# A minibinder against a TNase-like domain: design review

A histidine at the start of a helix marks the center of this site, with two tyrosines farther along the helix and a glutamate on either flank. The target is a TNase-like domain-containing protein from the Cyanobacteriota/Melainabacteria group. Every structure and outcome here is computed, and none rests on a binding measurement.

Target sequence: MKKFLIIVLTMFLNLSAFASERVQVTLSRIYDGDTIEVINEQNVKENIRLIGIDCFETKEIHRAYTQAYKNKMSIEEVTAKGVQQKKALVKLFETNNKKHLYLLRQGKDAYGRTLGIIYLGRLNINQYMLKSGNAMEYVYIKQ

Starting binder: QEEEEIEAFLASPSSERQRLYFLYLELLEQQGRPPPANDPDDPHSFQPADVRDFLRDLRELLRQQ

Co-folded model of the target and the binder:
């Protein structure tokens, strides 16, 4: 009886910790395949960079040329791929529009975006985008 | 005139813009400088001010050759 009660209490504590780490949010905008805006638990707009993945830019900006240069692509190929990756994320949200959206924060970048993991119900969308071929793995460069 | 250069760049074919930008990135790499960052909250393509800054920096880099 004492061990069973400890197991049940441990399960409750883990469930409580899990709930307190993830916060329910509402989708506000999709910028591209790895960046979205949500309305957070304080009813404030928050920019979320999907940690662990990278997508091509959808617009002709400085970073798009950098991506084109590094990947030996034309600027049109970069932005076209970025649009396809964004469309995949849009489709995922549309097909799961009845599921609750959760944010797990992992930190902030230099631009003030939240580095985070997004869940549609139990689905980790960062991993979904990677495994479906709609995002590239984020390349960590040691320097 | 600087504004004429900006307009010419923006009106040029995308392959010509890319060629010029690749030259810029190559010169930056040779000097050990990182590529330019963009404001991640700006959803728009190159604005005239961004082009102005790019062309000014490229011109200076070419003068140093």
């Amino acid at each position: 009886m004492k061990k069973f009660l400890i197991i049940v209490l441990t399960m409750f504590l883990n469930l409580s910790a899990f709930a307190s780490e993830r916060v329910q949010v509402t989708l506000s905008r999709i910028y591209d395949g790895d960046t979205i805006e949500v309305i957070n638990e304080q009813n404030v707009k928050e920019n979320i960079r999907l940690i662990g993945i990278d997508c091509f830019e959808t617009k002709e900006i400085h970073r798009a040329y950098t991506q084109a240069y590094k990947n030996k692509m034309s600027i049109e190929e970069v932005t076209a791929k970025g649009v396809q990756q964004k469309k995949a994320l849009v489709k995922l949200f549309e097909t799961n529009n009845k599921k609750h959206l959760y944010l797990l924060r992992q930190g902030k970048d230099a631009y003030g975006r939240t580095l985070g993991i997004i869940y549609l119900g139990r689905l980790n969308i960062n991993q979904y985008m990677l495994k479906s071929g709609n995002a590239m793995e984020y390349v960590y460069i040691k320097q | 005139q600087e504004e004429e250069e900006i307009e010419a760049f923006l009106a040029s074919p995308s392959s010509e813009r890319q060629r010029l930008y690749f030259l810029y990135l190559e010169l930056l790499e040779q000097q050990g400088r990182p590529p330019p960052a963009n404001d991640p909250d700006d959803p728009h393509s190159f604005q005239p001010a961004d082009v102005r800054d790019f062309l000014r920096d490229l011109r200076e880099l070419l003068r140093q050759q």

The 65-residue binder meets the site with its second helix and the long loop that follows. Each design mutates the running best, initially the starting binder, and is compared with it. Residues belong to the binder unless identified as the target's.

## The loop and second helix along the target helix

Design 1 is Asn38→Ser. This loop asparagine rests against target Ile61 and His62 and hydrogen-bonds to the target backbone at His62 and Arg63. The design ranks far lower. No reliable binding mode emerges, perhaps because serine is too small to fill the spot.

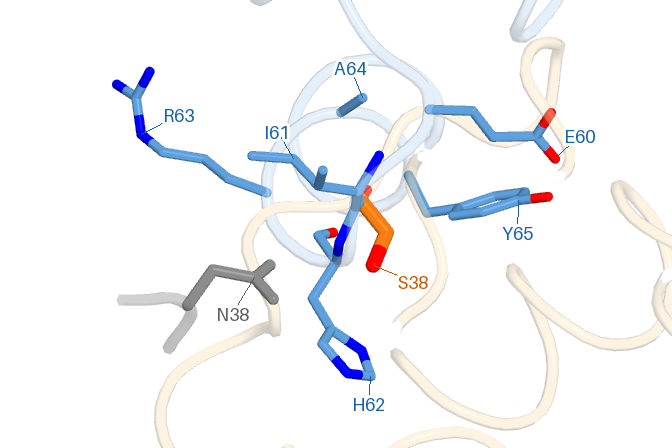
Asn38→Ser overlaid on the earlier pose near target Ile61, His62 and Arg63, with the old side chain gray, the new one orange and target residues blue. Throughout, dashed lines are the polar contacts of just the one model drawn; only those that persist from model to model count as bonds in the text.

Design 2, Leu25→Thr, changes a second-helix residue lying against target Tyr69. The calculation strongly disfavors it and cannot place the binder with confidence. Threonine is shorter, more polar and less suited to a helix, so it probably covers the ring poorly.

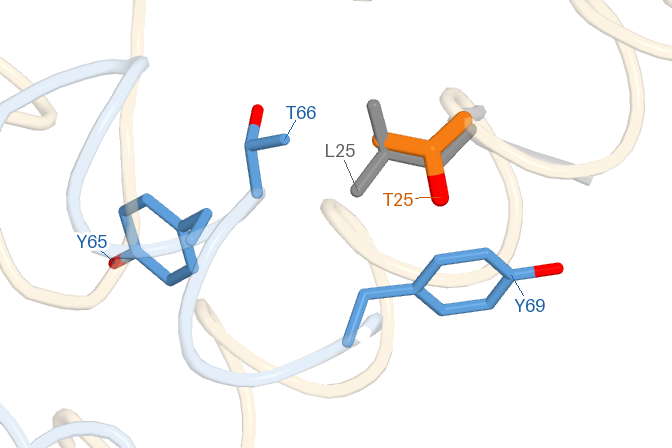
Leu25→Thr overlaid on the earlier pose, with target Tyr65, Thr66 and Tyr69.

Design 3, Asn38→Leu, returns to the asparagine beside target Ile61, His62 and Arg63. It ranks far lower, and its placement is uncertain. A branched, greasy side chain may fit badly against this stretch of polar backbone.

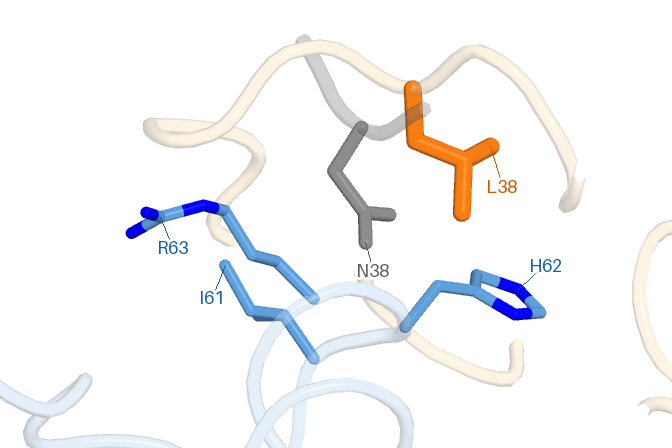
Asn38→Leu with target Ile61, His62 and Arg63.

Design 4 is Arg17→Trp + Glu29→Trp. On the second helix, Arg17 forms a salt bridge with target Glu60, and Glu29 hydrogen-bonds to target Tyr69. The pair is heavily disfavored, leaving no dependable complex. Bulky rings probably cannot replace these polar links, though either mutation could be responsible.

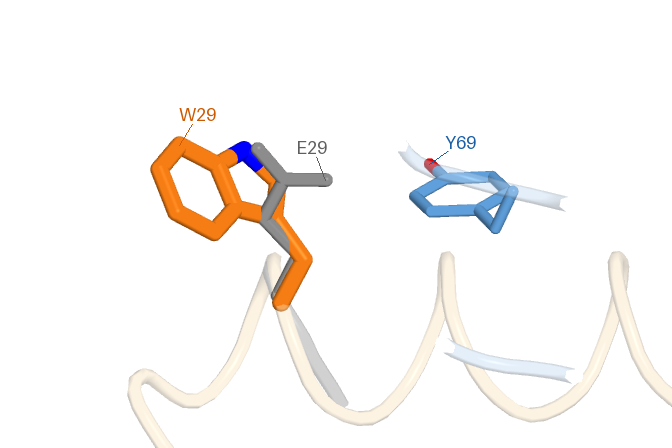
Glu29→Trp overlaid on the earlier pose beside target Tyr69.

In design 5, Gln18→Ile replaces a second-helix glutamine that touches target Ser74 and hydrogen-bonds to the target backbone at Met73 and Ile75. It ranks much lower. The binder finds no clear position, plausibly because isoleucine's side chain cannot make those bonds.

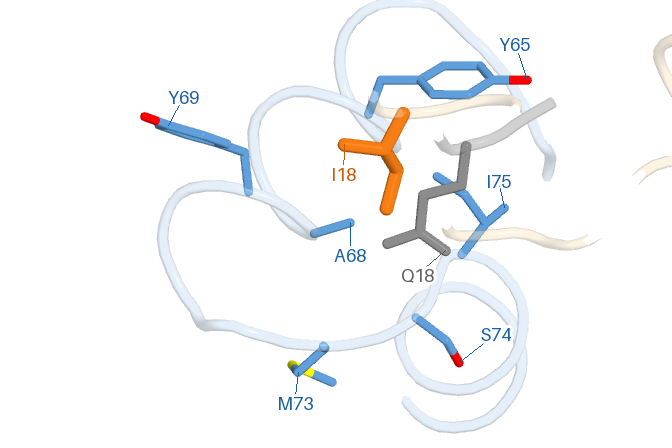
Gln18→Ile with target Met73, Ser74 and Ile75.

Design 6, Phe22→Leu, alters the ring one helical turn along, which sits against target Ala68 and Tyr69. The calculation disfavors it by a wide margin, and the interface is unresolved. Leucine is still hydrophobic, so the ring's size and flat face seem to matter.

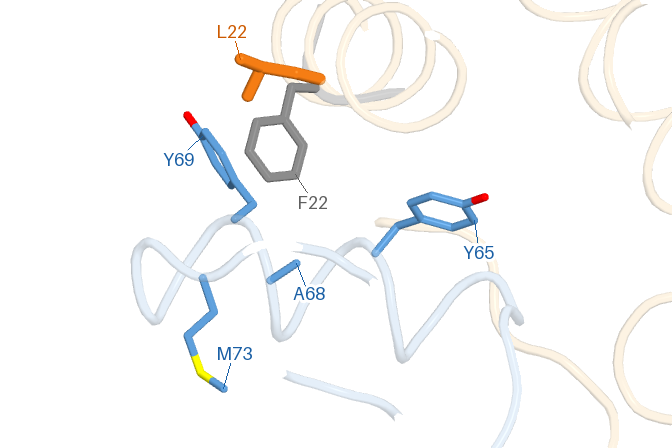
Phe22→Leu with target Tyr65, Ala68, Tyr69 and Met73.

## Around target Ile61 and His62, and across to Ile75

Design 7 is Ser45→Arg, at a loop position that only grazes target Lys59, Glu60 and Ile61. It ranks higher and becomes the running best, so Arg45 is carried forward. The arginine merely brushes target Ile61. Elsewhere, Gln18 gains packing against target Ile75, Asn38 loses its contacts with target His62, and Pro40 leaves target Arg113. These changes do not readily explain the gain.

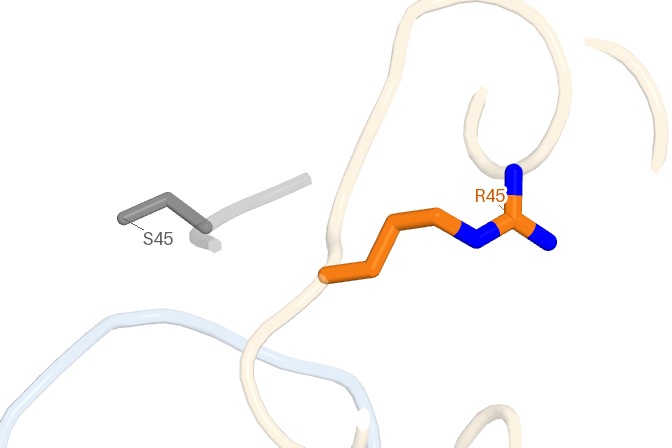
Ser45→Arg with the old binder overlaid on the new pose and no target residue close enough to draw.

Design 8 combines Gln18→Arg + Tyr21→Asn. Gln18 engages target Met73 through Ile75, while Tyr21, also on the second helix, lies against target His62 and Tyr65 and hydrogen-bonds to the histidine. The result ranks far lower and has no trustworthy pose. Losing either the glutamine's fit or the tyrosine's ring could account for it.

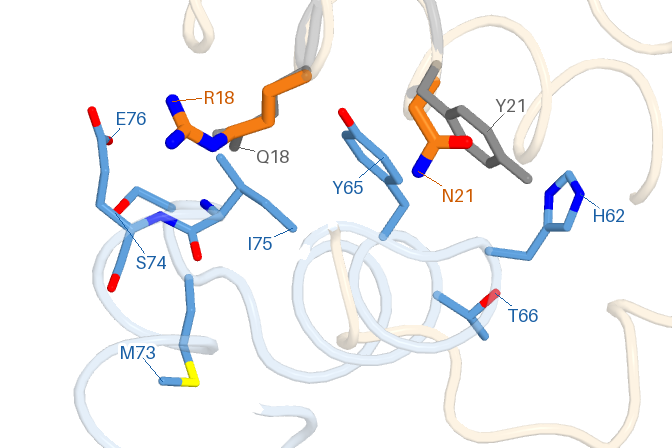
Gln18→Arg + Tyr21→Asn overlaid on the earlier pose, with target His62, Tyr65, Met73 and Ile75.

Design 9 is Asn38→Pro. In the running best, Asn38 touches target Ile61 and bonds to the backbone of target Arg63. The ranking is essentially unchanged, and Asn38 stays. Proline gives up both contacts and meets target Tyr111 instead. With Arg45 present, a compact fit may therefore serve as well as the hydrogen bond.

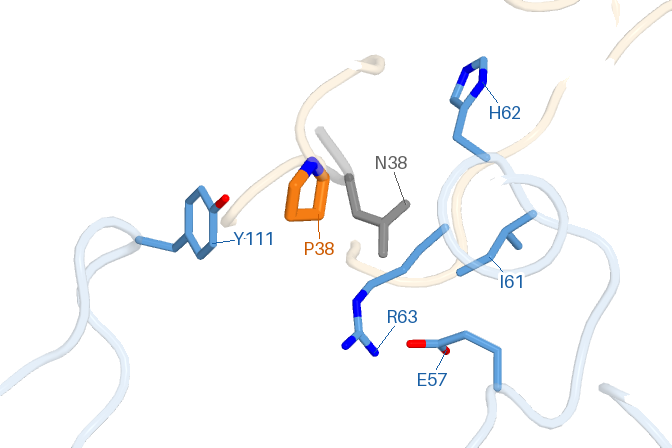
Asn38→Pro with target Ile61, His62, Arg63 and Tyr111.

Design 10, Tyr21→Arg, changes only the ring that spans target His62 and Tyr65. It is strongly disfavored, with no convincing arrangement of the two chains. A flexible, charged side chain probably cannot reproduce tyrosine's combination of ring packing and hydrogen bonding.

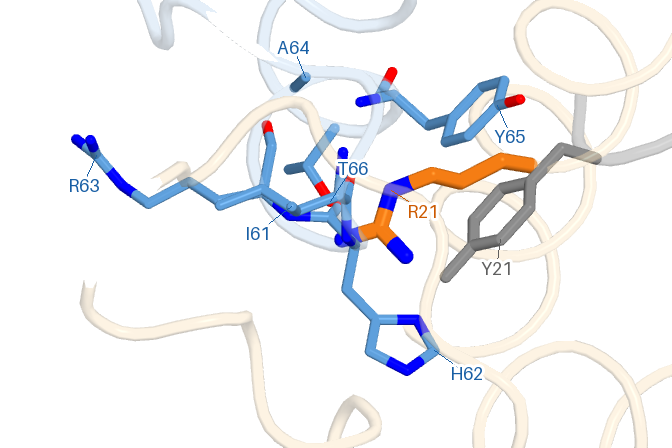
Tyr21→Arg overlaid on the earlier pose, with target His62, Tyr65 and Thr66.

Design 11 is Gln18→Val + His44→Gln. Gln18 bonds to the target backbone at Met73 and Ile75, and the loop's His44 leans on target Tyr31. It ranks far lower, and its contacts cannot be read reliably. Valine, like isoleucine, lacks the amide, which may be enough to explain the drop, although His44→Gln could contribute.

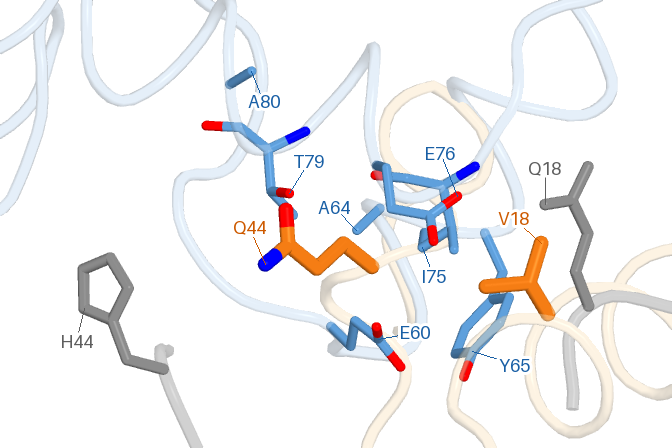
Gln18→Val + His44→Gln overlaid on the earlier pose, with target Glu60, Tyr65, Ile75 and Glu76.

Design 12, Arg17→Asn + Arg45→Tyr, replaces the salt-bridge partner of target Glu60 and the arginine skimming target Ile61. The calculation sharply disfavors it and settles on no clear pose. Removing two positive charges near a glutamate is a plausible cause, but the mutations' effects cannot be separated.

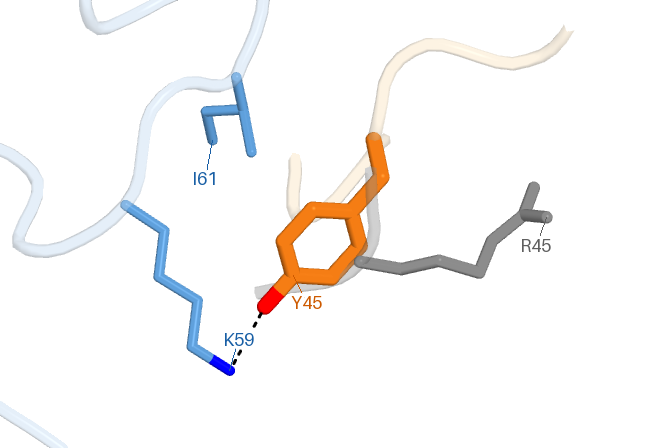
Arg45→Tyr with target Lys59 and Ile61.

## Target His62, Tyr65 and the surrounding rim

Design 13 is Ala37→Tyr, at a loop residue in faint contact with target His62 and Tyr111. It ranks lower. The tyrosine settles against target His62 and the binder shifts, bringing Arg17 and Gln18 onto target Tyr65. Gln18 loses its packing with target Ile75, Asn38 its bond to target Arg63, and Pro40 its contact with target Tyr111. Making room for the ring apparently costs more than it adds.

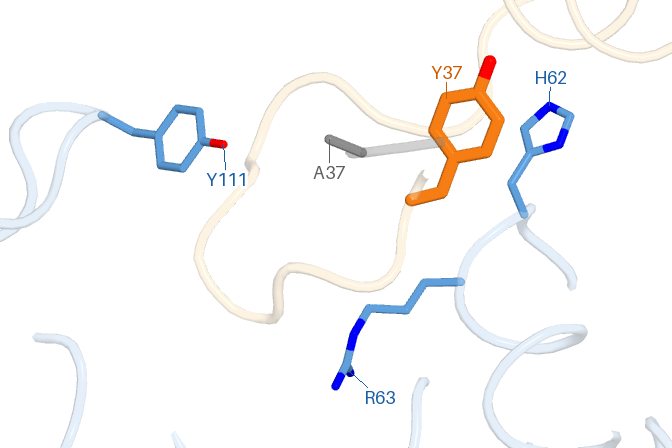
Ala37→Tyr with target His62, Arg63 and Tyr111.

Design 14 is Phe9→Trp + Asn38→Asp. Phe9, on the first helix, just reaches target Tyr65, while Asn38 contacts target Ile61 and the backbone of target Arg63. The calculation favors the pair, and both enter the running best. Trp9 lies against target Tyr65, and Asp38 keeps the asparagine's contacts while restoring packing and a backbone hydrogen bond with target His62. Gln18 loses its bond to target Met73. The larger ring may close a gap, and a carboxylate generally suits the free backbone NH groups at a helix start, but neither mutation can be credited alone.

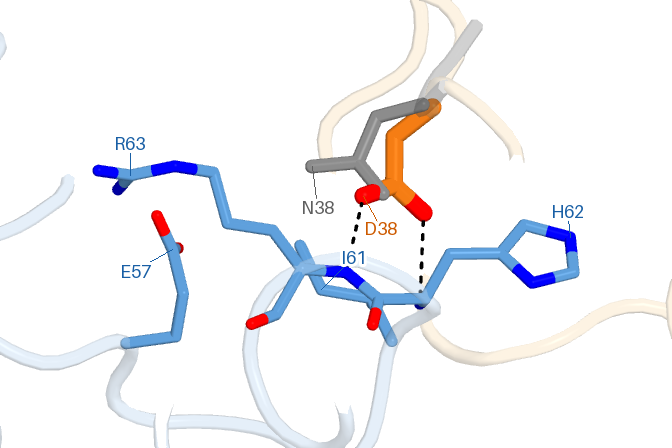
Asn38→Asp with target Glu57, Ile61, His62 and Arg63.

Design 15, Ser14→Arg, replaces a small second-helix residue that touches and hydrogen-bonds to target Glu76. It ranks far lower. Arg14 contacts target Ile75 and Glu76 and forms a salt bridge with target Glu60, but the binder moves. Asp38 and Asp41 pair with target Lys70 and Arg49, respectively, and Asp38 leaves target Ile61 and His62. The new salt bridges seem not to compensate for the displaced loop.

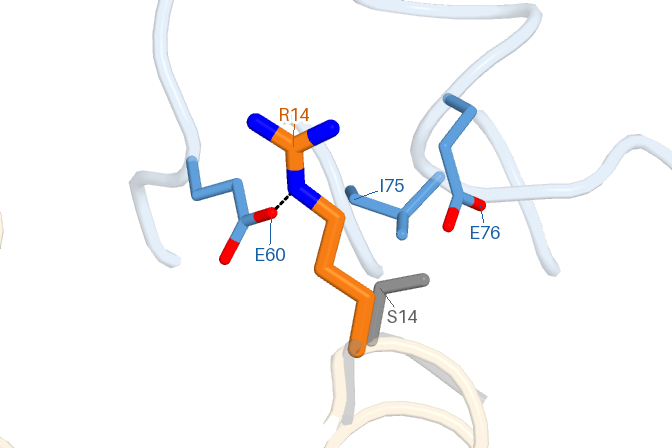
Ser14→Arg with target Glu60, Ile75 and Glu76.

Design 16 is Pro43→Glu, at a loop position with no lasting target contact. It is heavily disfavored. In a shifted pose, Glu43 pairs with target Arg113 but also approaches the negative target Asp32. Arg17 gains target Tyr65, while Tyr21 loses packing with target His62 and Asp38 with target Ile61. Charge repulsion or the loss of proline's stiffness may be responsible.

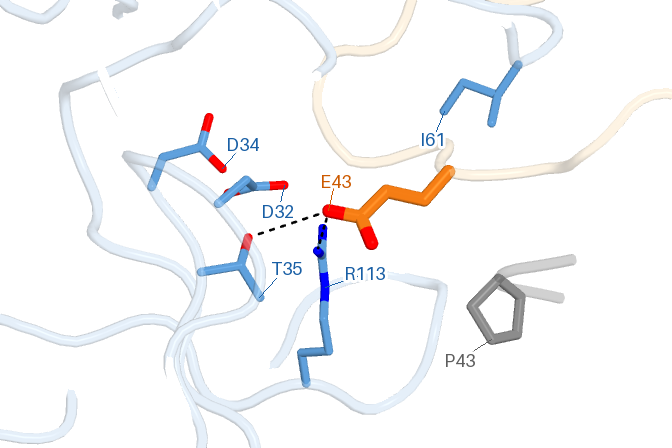
Pro43→Glu with the old binder overlaid on the new pose, near target Asp32, Asp34 and Arg113.

Design 17, Phe22→Arg, revisits the ring against target Ala68 and Tyr69. It ranks much lower. Arginine keeps target Tyr69 and bonds to the backbone of target Met73, but loses target Ala68, and Ser14, Pro36 and Asp38 also lose packing. As with leucine, the missing aromatic face is a likely cause.

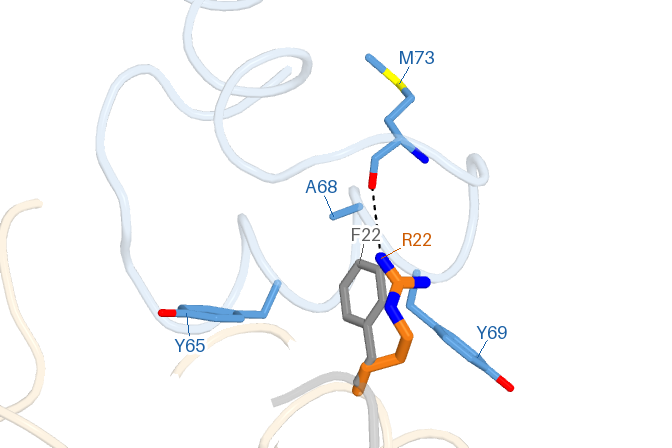
Phe22→Arg with target Ala68, Tyr69 and Met73.

## The whole interface

The overall best is design 14, carrying Phe9→Trp + Asn38→Asp + Ser45→Arg. It ranks far higher than the starting binder, and its interface is predicted with moderate confidence.

Final binder: QEEEEIEAWLASPSSERQRLYFLYLELLEQQGRPPPADDPDDPHRFQPADVRDFLRDLRELLRQQ

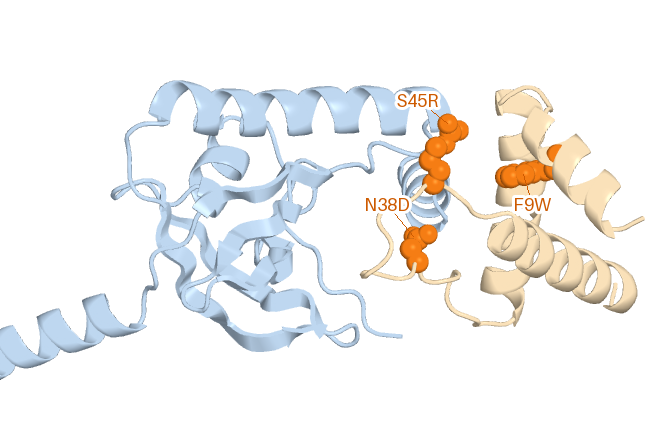
The final complex, with the target pale blue, the binder pale orange and side chains that differ from the start as orange spheres.

The predictions favor a second helix with an aromatic, hydrophobic center: Tyr21 against target His62 and Tyr65, and Phe22 and Leu25 against target Tyr69. Around it they favor polar links, with a small Ser14 at target Glu76 and the Gln18 amide on the backbone of target Ile75. Arg17 at target Glu60 and Glu29 at target Tyr69 also look worth keeping, though the evidence comes only from paired mutations.

In the loop, the calculation prefers arginine to serine at position 45, for unclear reasons. Asp38 at target His62 and Arg63 is favored jointly with the first helix's Trp9 on target Tyr65. Position 38 also tolerates proline when Arg45 is present, whereas serine and leucine are strongly disfavored in the starting binder.

The predictions argue against shrinking or charging the hydrophobic center, replacing the Gln18 amide, adding bulk at positions 14 or 37, and swapping Pro43 for an acid near target Asp32. New contacts that come with a shift of the binder rank lower in each case seen here.